The target is the glycine cleavage system H protein from Bacillaceae.

Target sequence: MYHSKEHLWVKVDNSIATLGITDYAQSTLGEIVFLELPEVGTSTVKDASFGSIESVKITSELFSPINGQIVEVNTELEGSPELVNESPYDKGWLLKVKASNTEEIKELLNAEEYDNYVSKS

Starting minibinder sequence: MDPLLKQLRNFRRLMRNMLTEASGEEAEIIKRLMKALNILISENEDGEDREEIKRKIREAFREFLEEMEAWEERESQ

Modelled complex:
Amino acid sequence: MYHSKEHLWVKVDNSIATLGITDYAQSTLGEIVFLELPEVGTSTVKDASFGSIESVKITSELFSPINGQIVEVNTELEGSPELVNESPYDKGWLLKVKASNTEEIKELLNAEEYDNYVSKS
Amino acid sequence: MDPLLKQLRNFRRLMRNMLTEASGEEAEIIKRLMKALNILISENEDGEDREEIKRKIREAFREFLEEMEAWEERESQ
Repeated sequence: MYHSKEHLWVKVDNSIATLGITDYAQSTLGEIVFLELPEVGTSTVKDASFGSIESVKITSELFSPINGQIVEVNTELEGSPELVNESPYDKGWLLKVKASNTEEIKELLNAEEYDNYVSKS
Repeated sequence: MDPLLKQLRNFRRLMRNMLTEASGEEAEIIKRLMKALNILISENEDGEDREEIKRKIREAFREFLEEMEAWEERESQ
């Protein structure tokens, strides 16, 4: 599993990258009440905003860790946005993206590097 | 922007603002309406029948007001 400094996790399977926010991010944001996610077929650009996430107190932009094209969006989050808090790495996934270049994903933070990054913030 | 979509998003924003001051049962009532609004916004964007969406909006707010009135009555005792 890889991580961005913008607190997204990335799991790759056969050039399909699943994206979500980390446990640190959901904890920092608090109770999630809705998300604005793009449609299937939209392109993602590394380090560019693709949507937003809103908690009771905070609105934050979501920044893509990779370049690619969205192939699936988690529509369960429309009626159950709290899945992001309850299950950030499983049921709370946000997008599935067909990565343009899977080698760029290896440039992201591994678990240890991410833990070090958030501990120094 | 579609006027109905704009109205739905305004309602959701107002409910989120109310939620920042709420706790317990009141917060749960507000969250139920917000979940219903999330679904209605999605249905509106998908091009669902506008009159059906309006009917569902009226129903969602009727249920919300009934729950809030009942909660307020319990709190006043």

All structures and binding outcomes here are computed predictions, with no experimental measurement behind them.

## Trial 1: R16E, K31Q, K35N

Together, R16E, K31Q and K35N are predicted to reduce binding relative to the starting design, which remains the running best. Binder R16, on helix 1, originally forms a salt bridge with target E54 and hydrogen bonds to target T59 and the backbone of S55 and I58. On helix 2, binder K31 and K35 pair with target E31 and E82, respectively. The variant cannot be placed reliably, plausibly because it removes positive charges facing an acidic surface and adds a negative one.

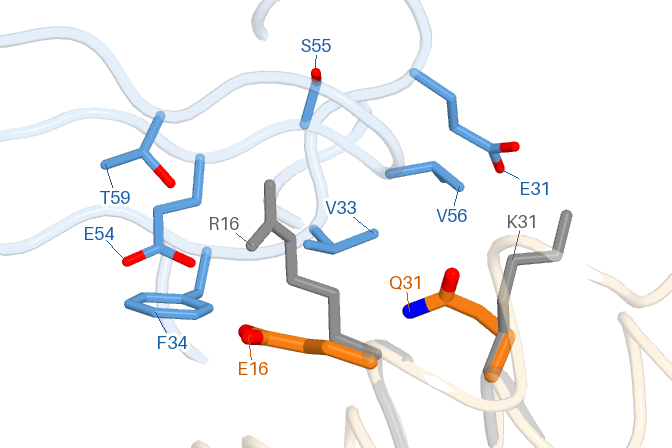
R16E and K31Q superposed on the starting pose near target E31, E54, S55 and T59, with old side chains gray, new ones orange and target residues blue. Dashes in these pictures mark polar contacts in a single prediction; the text counts only contacts that most of the models share.

## Trial 2: R12L, R16K, N38E

Following R12L, R16K and N38E, the modelled complex is less stable. In the running best, binder R12 on helix 1 lies against target F34 and pairs with E36, while binder N38 on helix 2 hydrogen bonds to the target backbone at V33 and E78. No dependable pose emerges for the variant. Leucine lacks the charge, lysine offers fewer hydrogen bonds and glutamate cannot donate one, so any of the three may contribute.

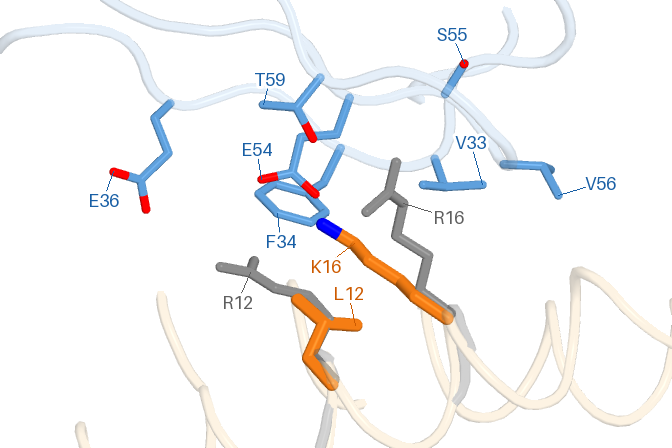
R16K and R12L superposed on the starting pose near target F34, E36, E54 and T59.

## Trial 3: R12F, K35I, N38H

The predicted effect of R12F, K35I and N38H on binding is unfavorable. The mutations remove side chains that pair with target E36 and E82 and put a ring where a small amide meets the target backbone. The variant's placement is uncertain, and the individual effects cannot be separated.

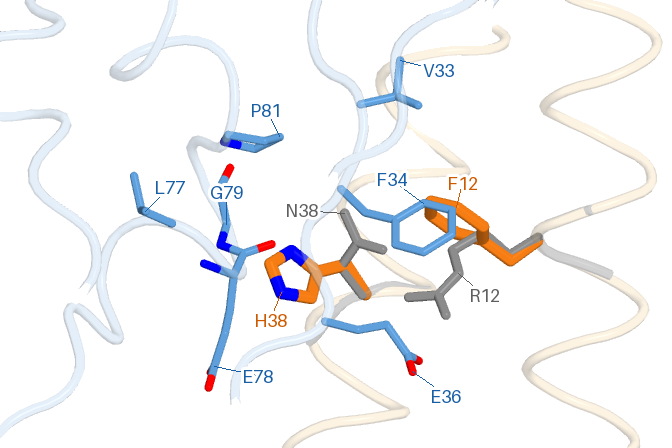
N38H and R12F superposed on the starting pose near target V33, F34, E36 and E78.

## Trial 4: R9V, N38L, I39Y

R9V, N38L and I39Y are expected to disfavor complex formation. Before mutation, binder R9 on helix 1 pairs with target E36, and binder I39 on helix 2 rests on target G79. The new contacts are unresolved, but valine cannot keep the salt bridge, leucine cannot replace asparagine's hydrogen bonds, and tyrosine may be too bulky.

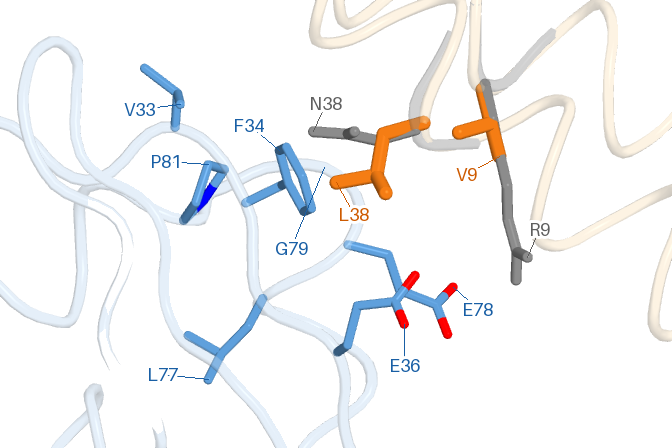
N38L and R9V superposed on the starting pose near target V33, E36, E78 and G79.

## Trial 5: R12Y, K31R, N38I

With R12Y, K31R and N38I, the binder is predicted to bind more weakly, so the starting design is still the running best. K31R preserves the charge facing target E31, whereas the other mutations remove a partner for target E36 and the amide that bonds to the target backbone. Those losses seem the likelier causes, although the variant has no well-defined pose to confirm this.

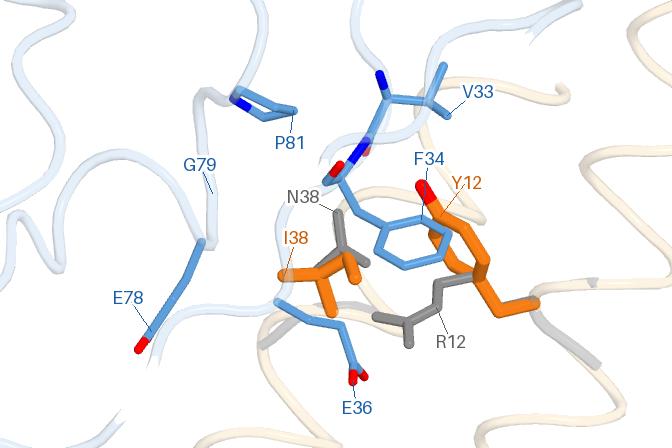
N38I and R12Y superposed on the starting pose near target V33, F34, E36 and E78.

## Trial 6: E45K

Compared with the running best, E45K ranks far better in the predictions and is carried forward. Binder E45, on helix 2, has no steady contact with the target, whereas K45 forms a salt bridge with target E36. Packing also extends elsewhere, with binder M34 meeting target F34, and binder N38 and S42 settling against target E78. The charge reversal probably turns repulsion from the acidic surface into attraction and helps seat the helix.

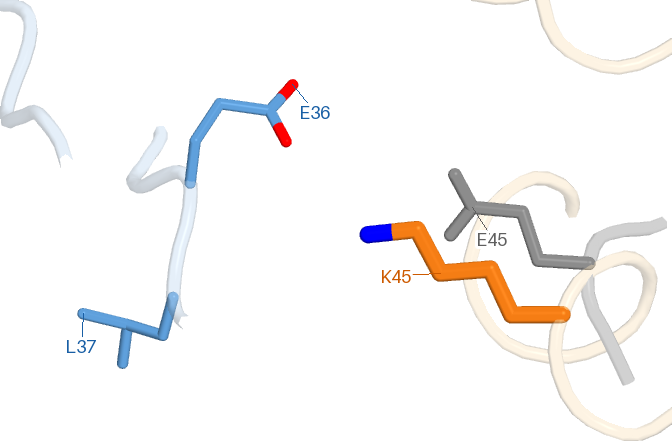
E45K with target E36 and L37.

## Trial 7: D46R

D46R is predicted to do essentially nothing to binding and is not kept. Binder D46, on helix 2, lacks a steady partner, while R46 forms a salt bridge with target E78. Binder R16 also gains a hydrogen bond to the backbone of target V56, but binder N38 loses its packing against target E78. These gains and losses may cancel.

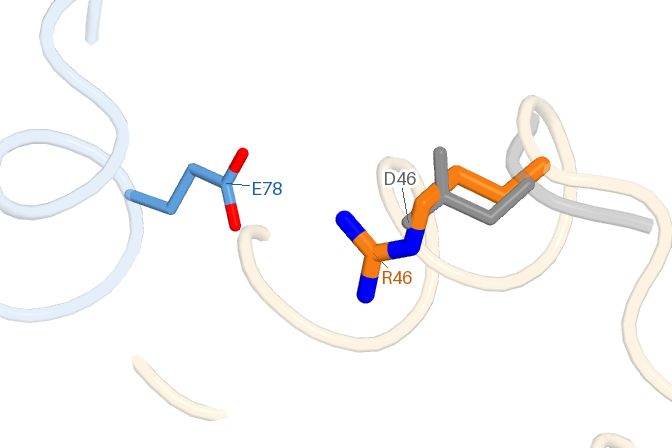
D46R with target E78.

## Trial 8: N38W

Following N38W, the modelled complex is far less stable. Binder N38 hydrogen bonds to the backbone of target V33 and E78 and fits against E78, and with tryptophan there the binder has no reliable placement. This single mutation suggests that the site needs a compact polar group, whose close approach to the backbone a large indole ring cannot reproduce.

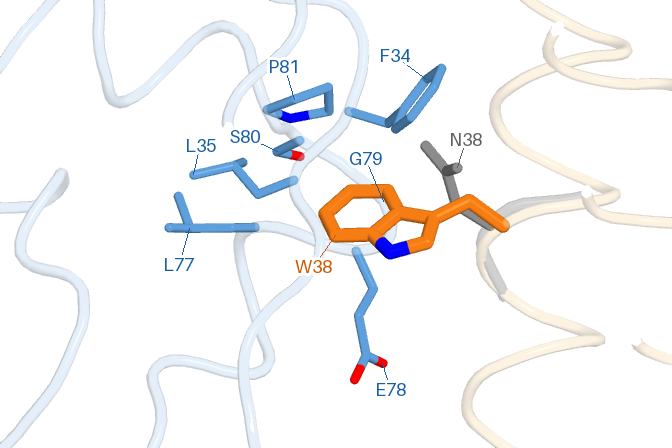
N38W superposed on the earlier design's pose near target F34, L35, E78 and G79.

## Trial 9: T20Q, S42G, N44V

The computed effect of T20Q, S42G and N44V on binding is favorable, and all three enter the running best. On helix 1, binder Q20 retains threonine's packing against target V56 and adds a hydrogen bond to its backbone. On helix 2, G42 gives up serine's hydrogen bond and packing with target E78 and only grazes that residue, while position 44 has no steady contact before or after. The longer reach of glutamine is a plausible source of the gain, but the trial does not isolate it.

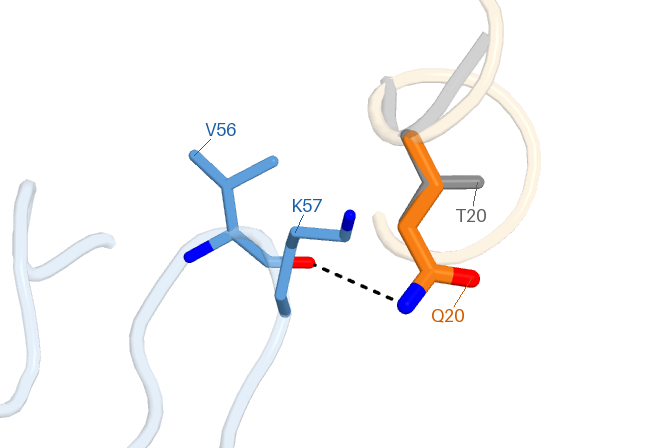
T20Q with target V56 and K57.

## Trial 10: R12V

R12V is expected to strongly disfavor complex formation. Binder R12 both covers target F34 and forms a salt bridge with target E36. Valine is short and uncharged and probably fills neither role, though the variant's pose is too uncertain to assign contacts.

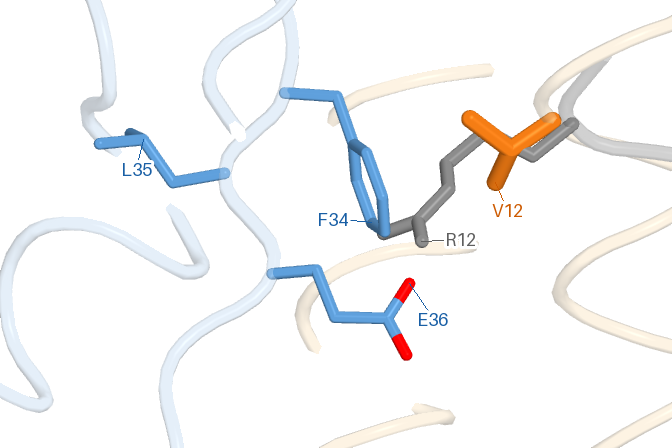
R12V with target F34, L35 and E36.

## Trial 11: E63Q

With E63Q, the binder is predicted to bind about as strongly as before, and the mutation is not retained. Binder position 63 lies on helix 3, where neither glutamate nor glutamine steadily touches the target. Removing a negative charge away from the interface appears to matter little here.

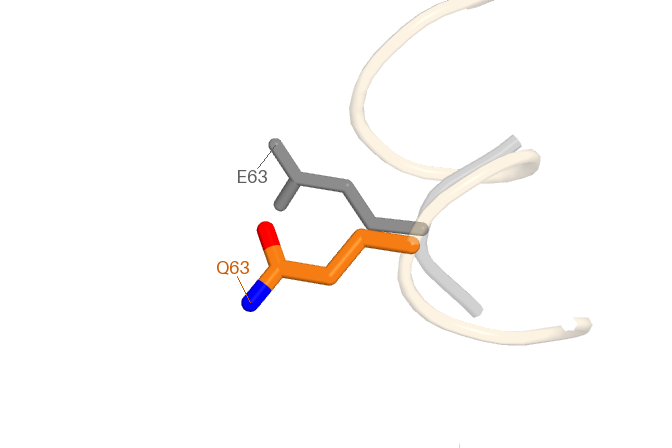
E63Q, with no target residue close enough to be drawn.

## Trial 12: Q20W

Against the running best, Q20W is predicted to be worse, so glutamine stays. Tryptophan lies against target V56 and K57 but loses the hydrogen bond to the V56 backbone. The broader packing apparently does not compensate for that polar contact with the target loop.

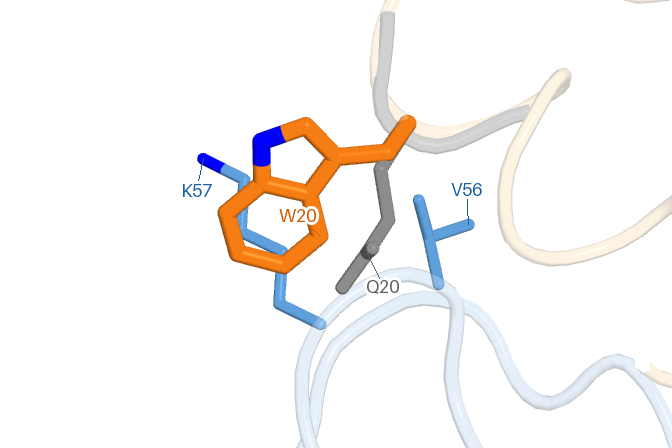
Q20W with target V56 and K57.

## Trial 13: R12K

R12K is predicted to reduce binding sharply. Lysine keeps the positive charge, yet the variant has no trustworthy pose. Charge alone therefore seems insufficient at binder position 12. Arginine's greater length and flat guanidinium group may be what allow it to lie on target F34 while reaching E36.

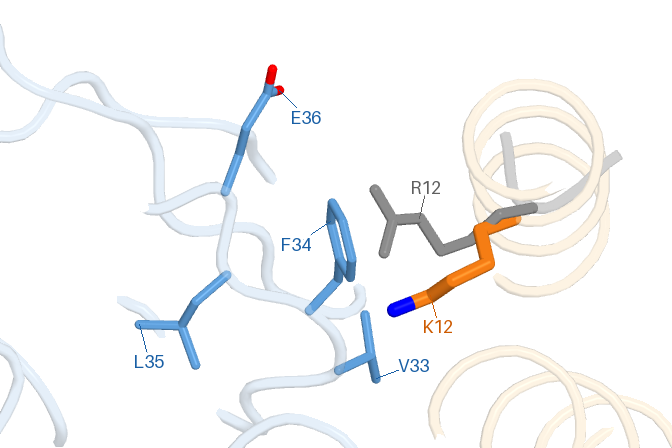
R12K with target V33, F34, L35 and E36.

## Trial 14: M34W, N38W, I39Y

Following M34W, N38W and I39Y, the modelled complex is much less stable. In the running best, binder M34 packs against target V33 and F34, binder N38 bonds to the target backbone, and binder I39 covers target G79. Three large aromatics may crowd this face of helix 2, although their contacts cannot be resolved. N38W is already very damaging alone, so little can be inferred about the other two.

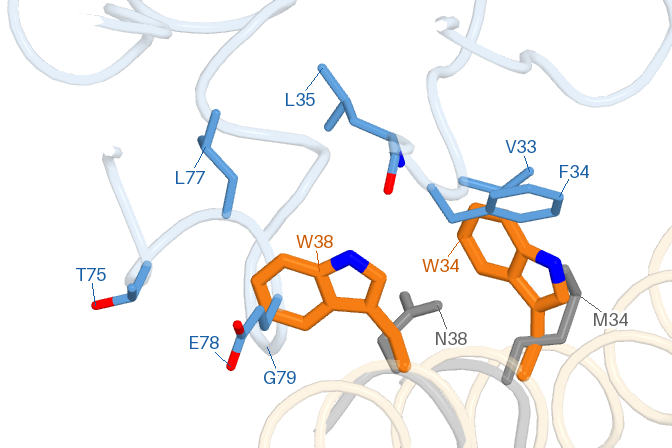
N38W and M34W superposed on the earlier design's pose near target V33, F34, E78 and G79.

## Trial 15: R12L

The predicted effect of R12L on binding is strongly unfavorable. Leucine could in principle pack against target F34, but it cannot pair with target E36, and no convincing pose is found. Together with the valine and lysine results, this suggests that binder position 12 depends on arginine's combination of shape and charge.

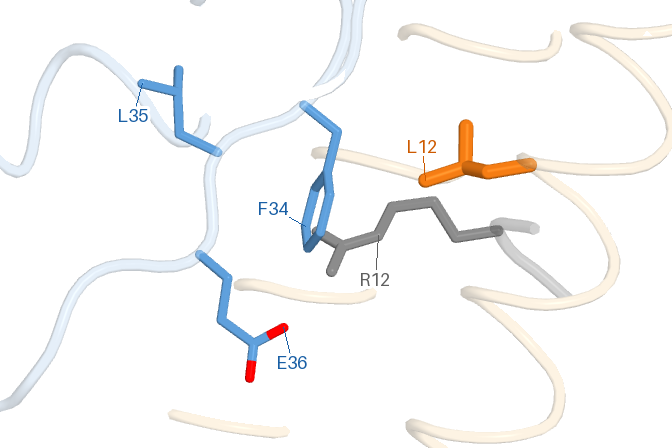
R12L with target F34, L35 and E36.

## Trial 16: D46R

D46R, now made in the design carrying T20Q, S42G and N44V, is expected to favor complex formation and joins the running best. As in trial 7, arginine replaces an aspartate that has no steady contact and forms a salt bridge with target E78. This time binder N38 keeps its packing. The loss of the hydrogen bond from binder S42 may leave target E78 freer to accept the arginine, though the three background mutations are not tested separately.

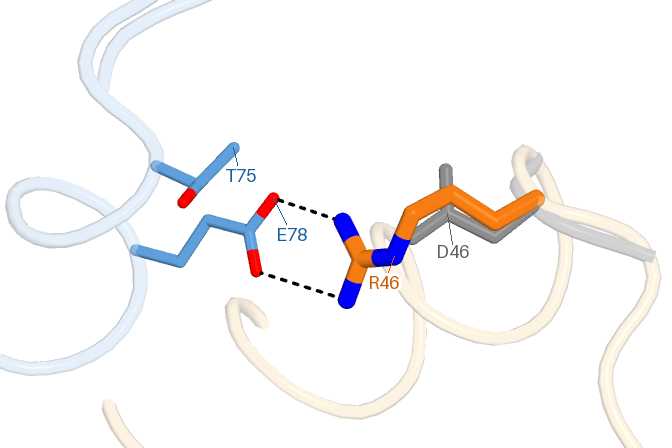
D46R with target T75 and E78.

## Trial 17: R46A

Relative to the running best, R46A ranks worse in the predictions, and arginine is retained. Alanine loses the salt bridge with target E78 and makes no steady contact of its own. Binder R16 also loses its packing on target F34 while gaining a hydrogen bond to the backbone of target K57. Since alanine is neutral, the benefit of R46 probably goes beyond the removal of aspartate's negative charge.

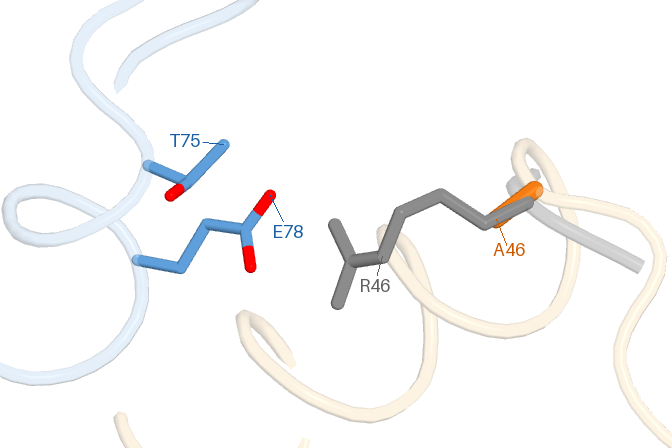
R46A with target T75 and E78.

## Trial 18: R13Y

R13Y is predicted to reduce binding greatly and is not kept. In the running best, binder R13 on helix 1 forms a salt bridge with target E54, whereas tyrosine finds no steady partner. Binder R12 switches from target E36 to E54, and binder R16 and M34 both lose their packing on target F34. New contacts from binder N38 to target F34 and from binder R16 to the target K57 backbone evidently do not compensate. By pairing with target E54, R13 may help keep the neighboring arginines in position.

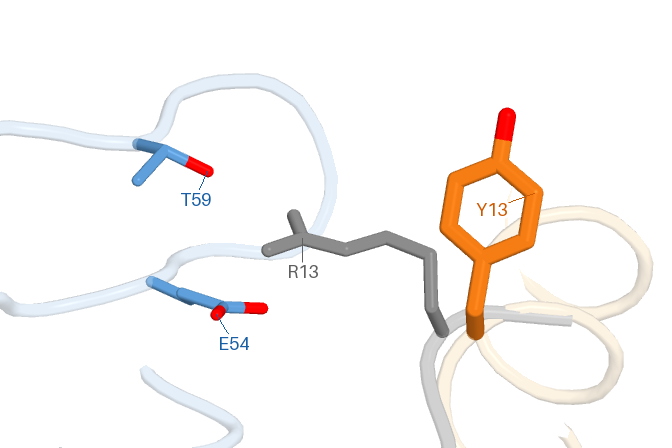
R13Y with target E54 and T59.

## Final design

The best design overall is that of trial 16, which carries T20Q, S42G, N44V, E45K and D46R. It ranks far above the starting design, and its interface is predicted with confidence.

Final sequence: MDPLLKQLRNFRRLMRNMLQEASGEEAEIIKRLMKALNILIGEVKRGEDREEIKRKIREAFREFLEEMEAWEERESQ

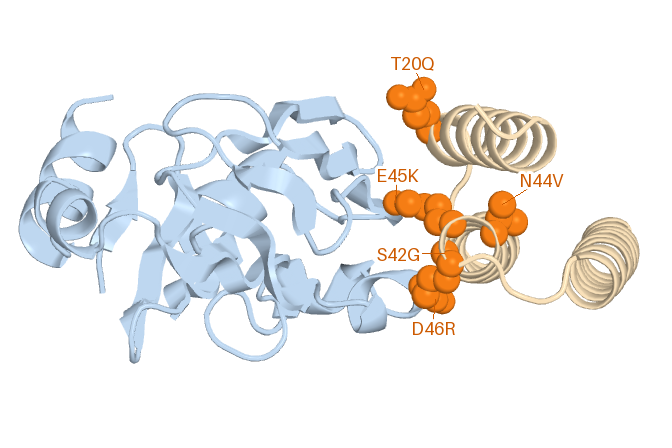
The whole final complex, with the target pale blue, the binder pale orange and the side chains that differ from the start shown as orange spheres.

The predictions favor a binder that presents two positively charged helices to this acidic surface. On helix 1, R9 and R12 pair with target E36, and R13 and R16 pair with target E54. R12 and R16 also lie against target F34, and R16 hydrogen bonds to target T59 and the backbone of S55 and I58. The single-mutation evidence for arginine is strongest at position 12, where even lysine is poorly tolerated, followed by position 13. At target V56, the favored arrangement is a hydrophobic binder L19 beside a Q20 that can reach the backbone.

On helix 2, the preferred design sets M34 against target V33 and F34 and I39 against target E78 and G79, with the small amide of N38 bonding to the target backbone. Basic residues flank this patch, with K31 pairing with target E31 and K35 with target E82. Binder K45, the largest predicted gain, pairs with target E36 when introduced and bonds to the backbone of target L37 in the final model. Binder R46 pairs with target E78, but helps only in the background containing Q20, G42 and V44.

The predictions argue against acidic residues at binder position 45 and, in that background, 46, against replacing R12 or R13, and against tryptophan at positions 20 and 38. In this series, they favor matched charges and hydrogen bonds to the target backbone over added aromatic bulk.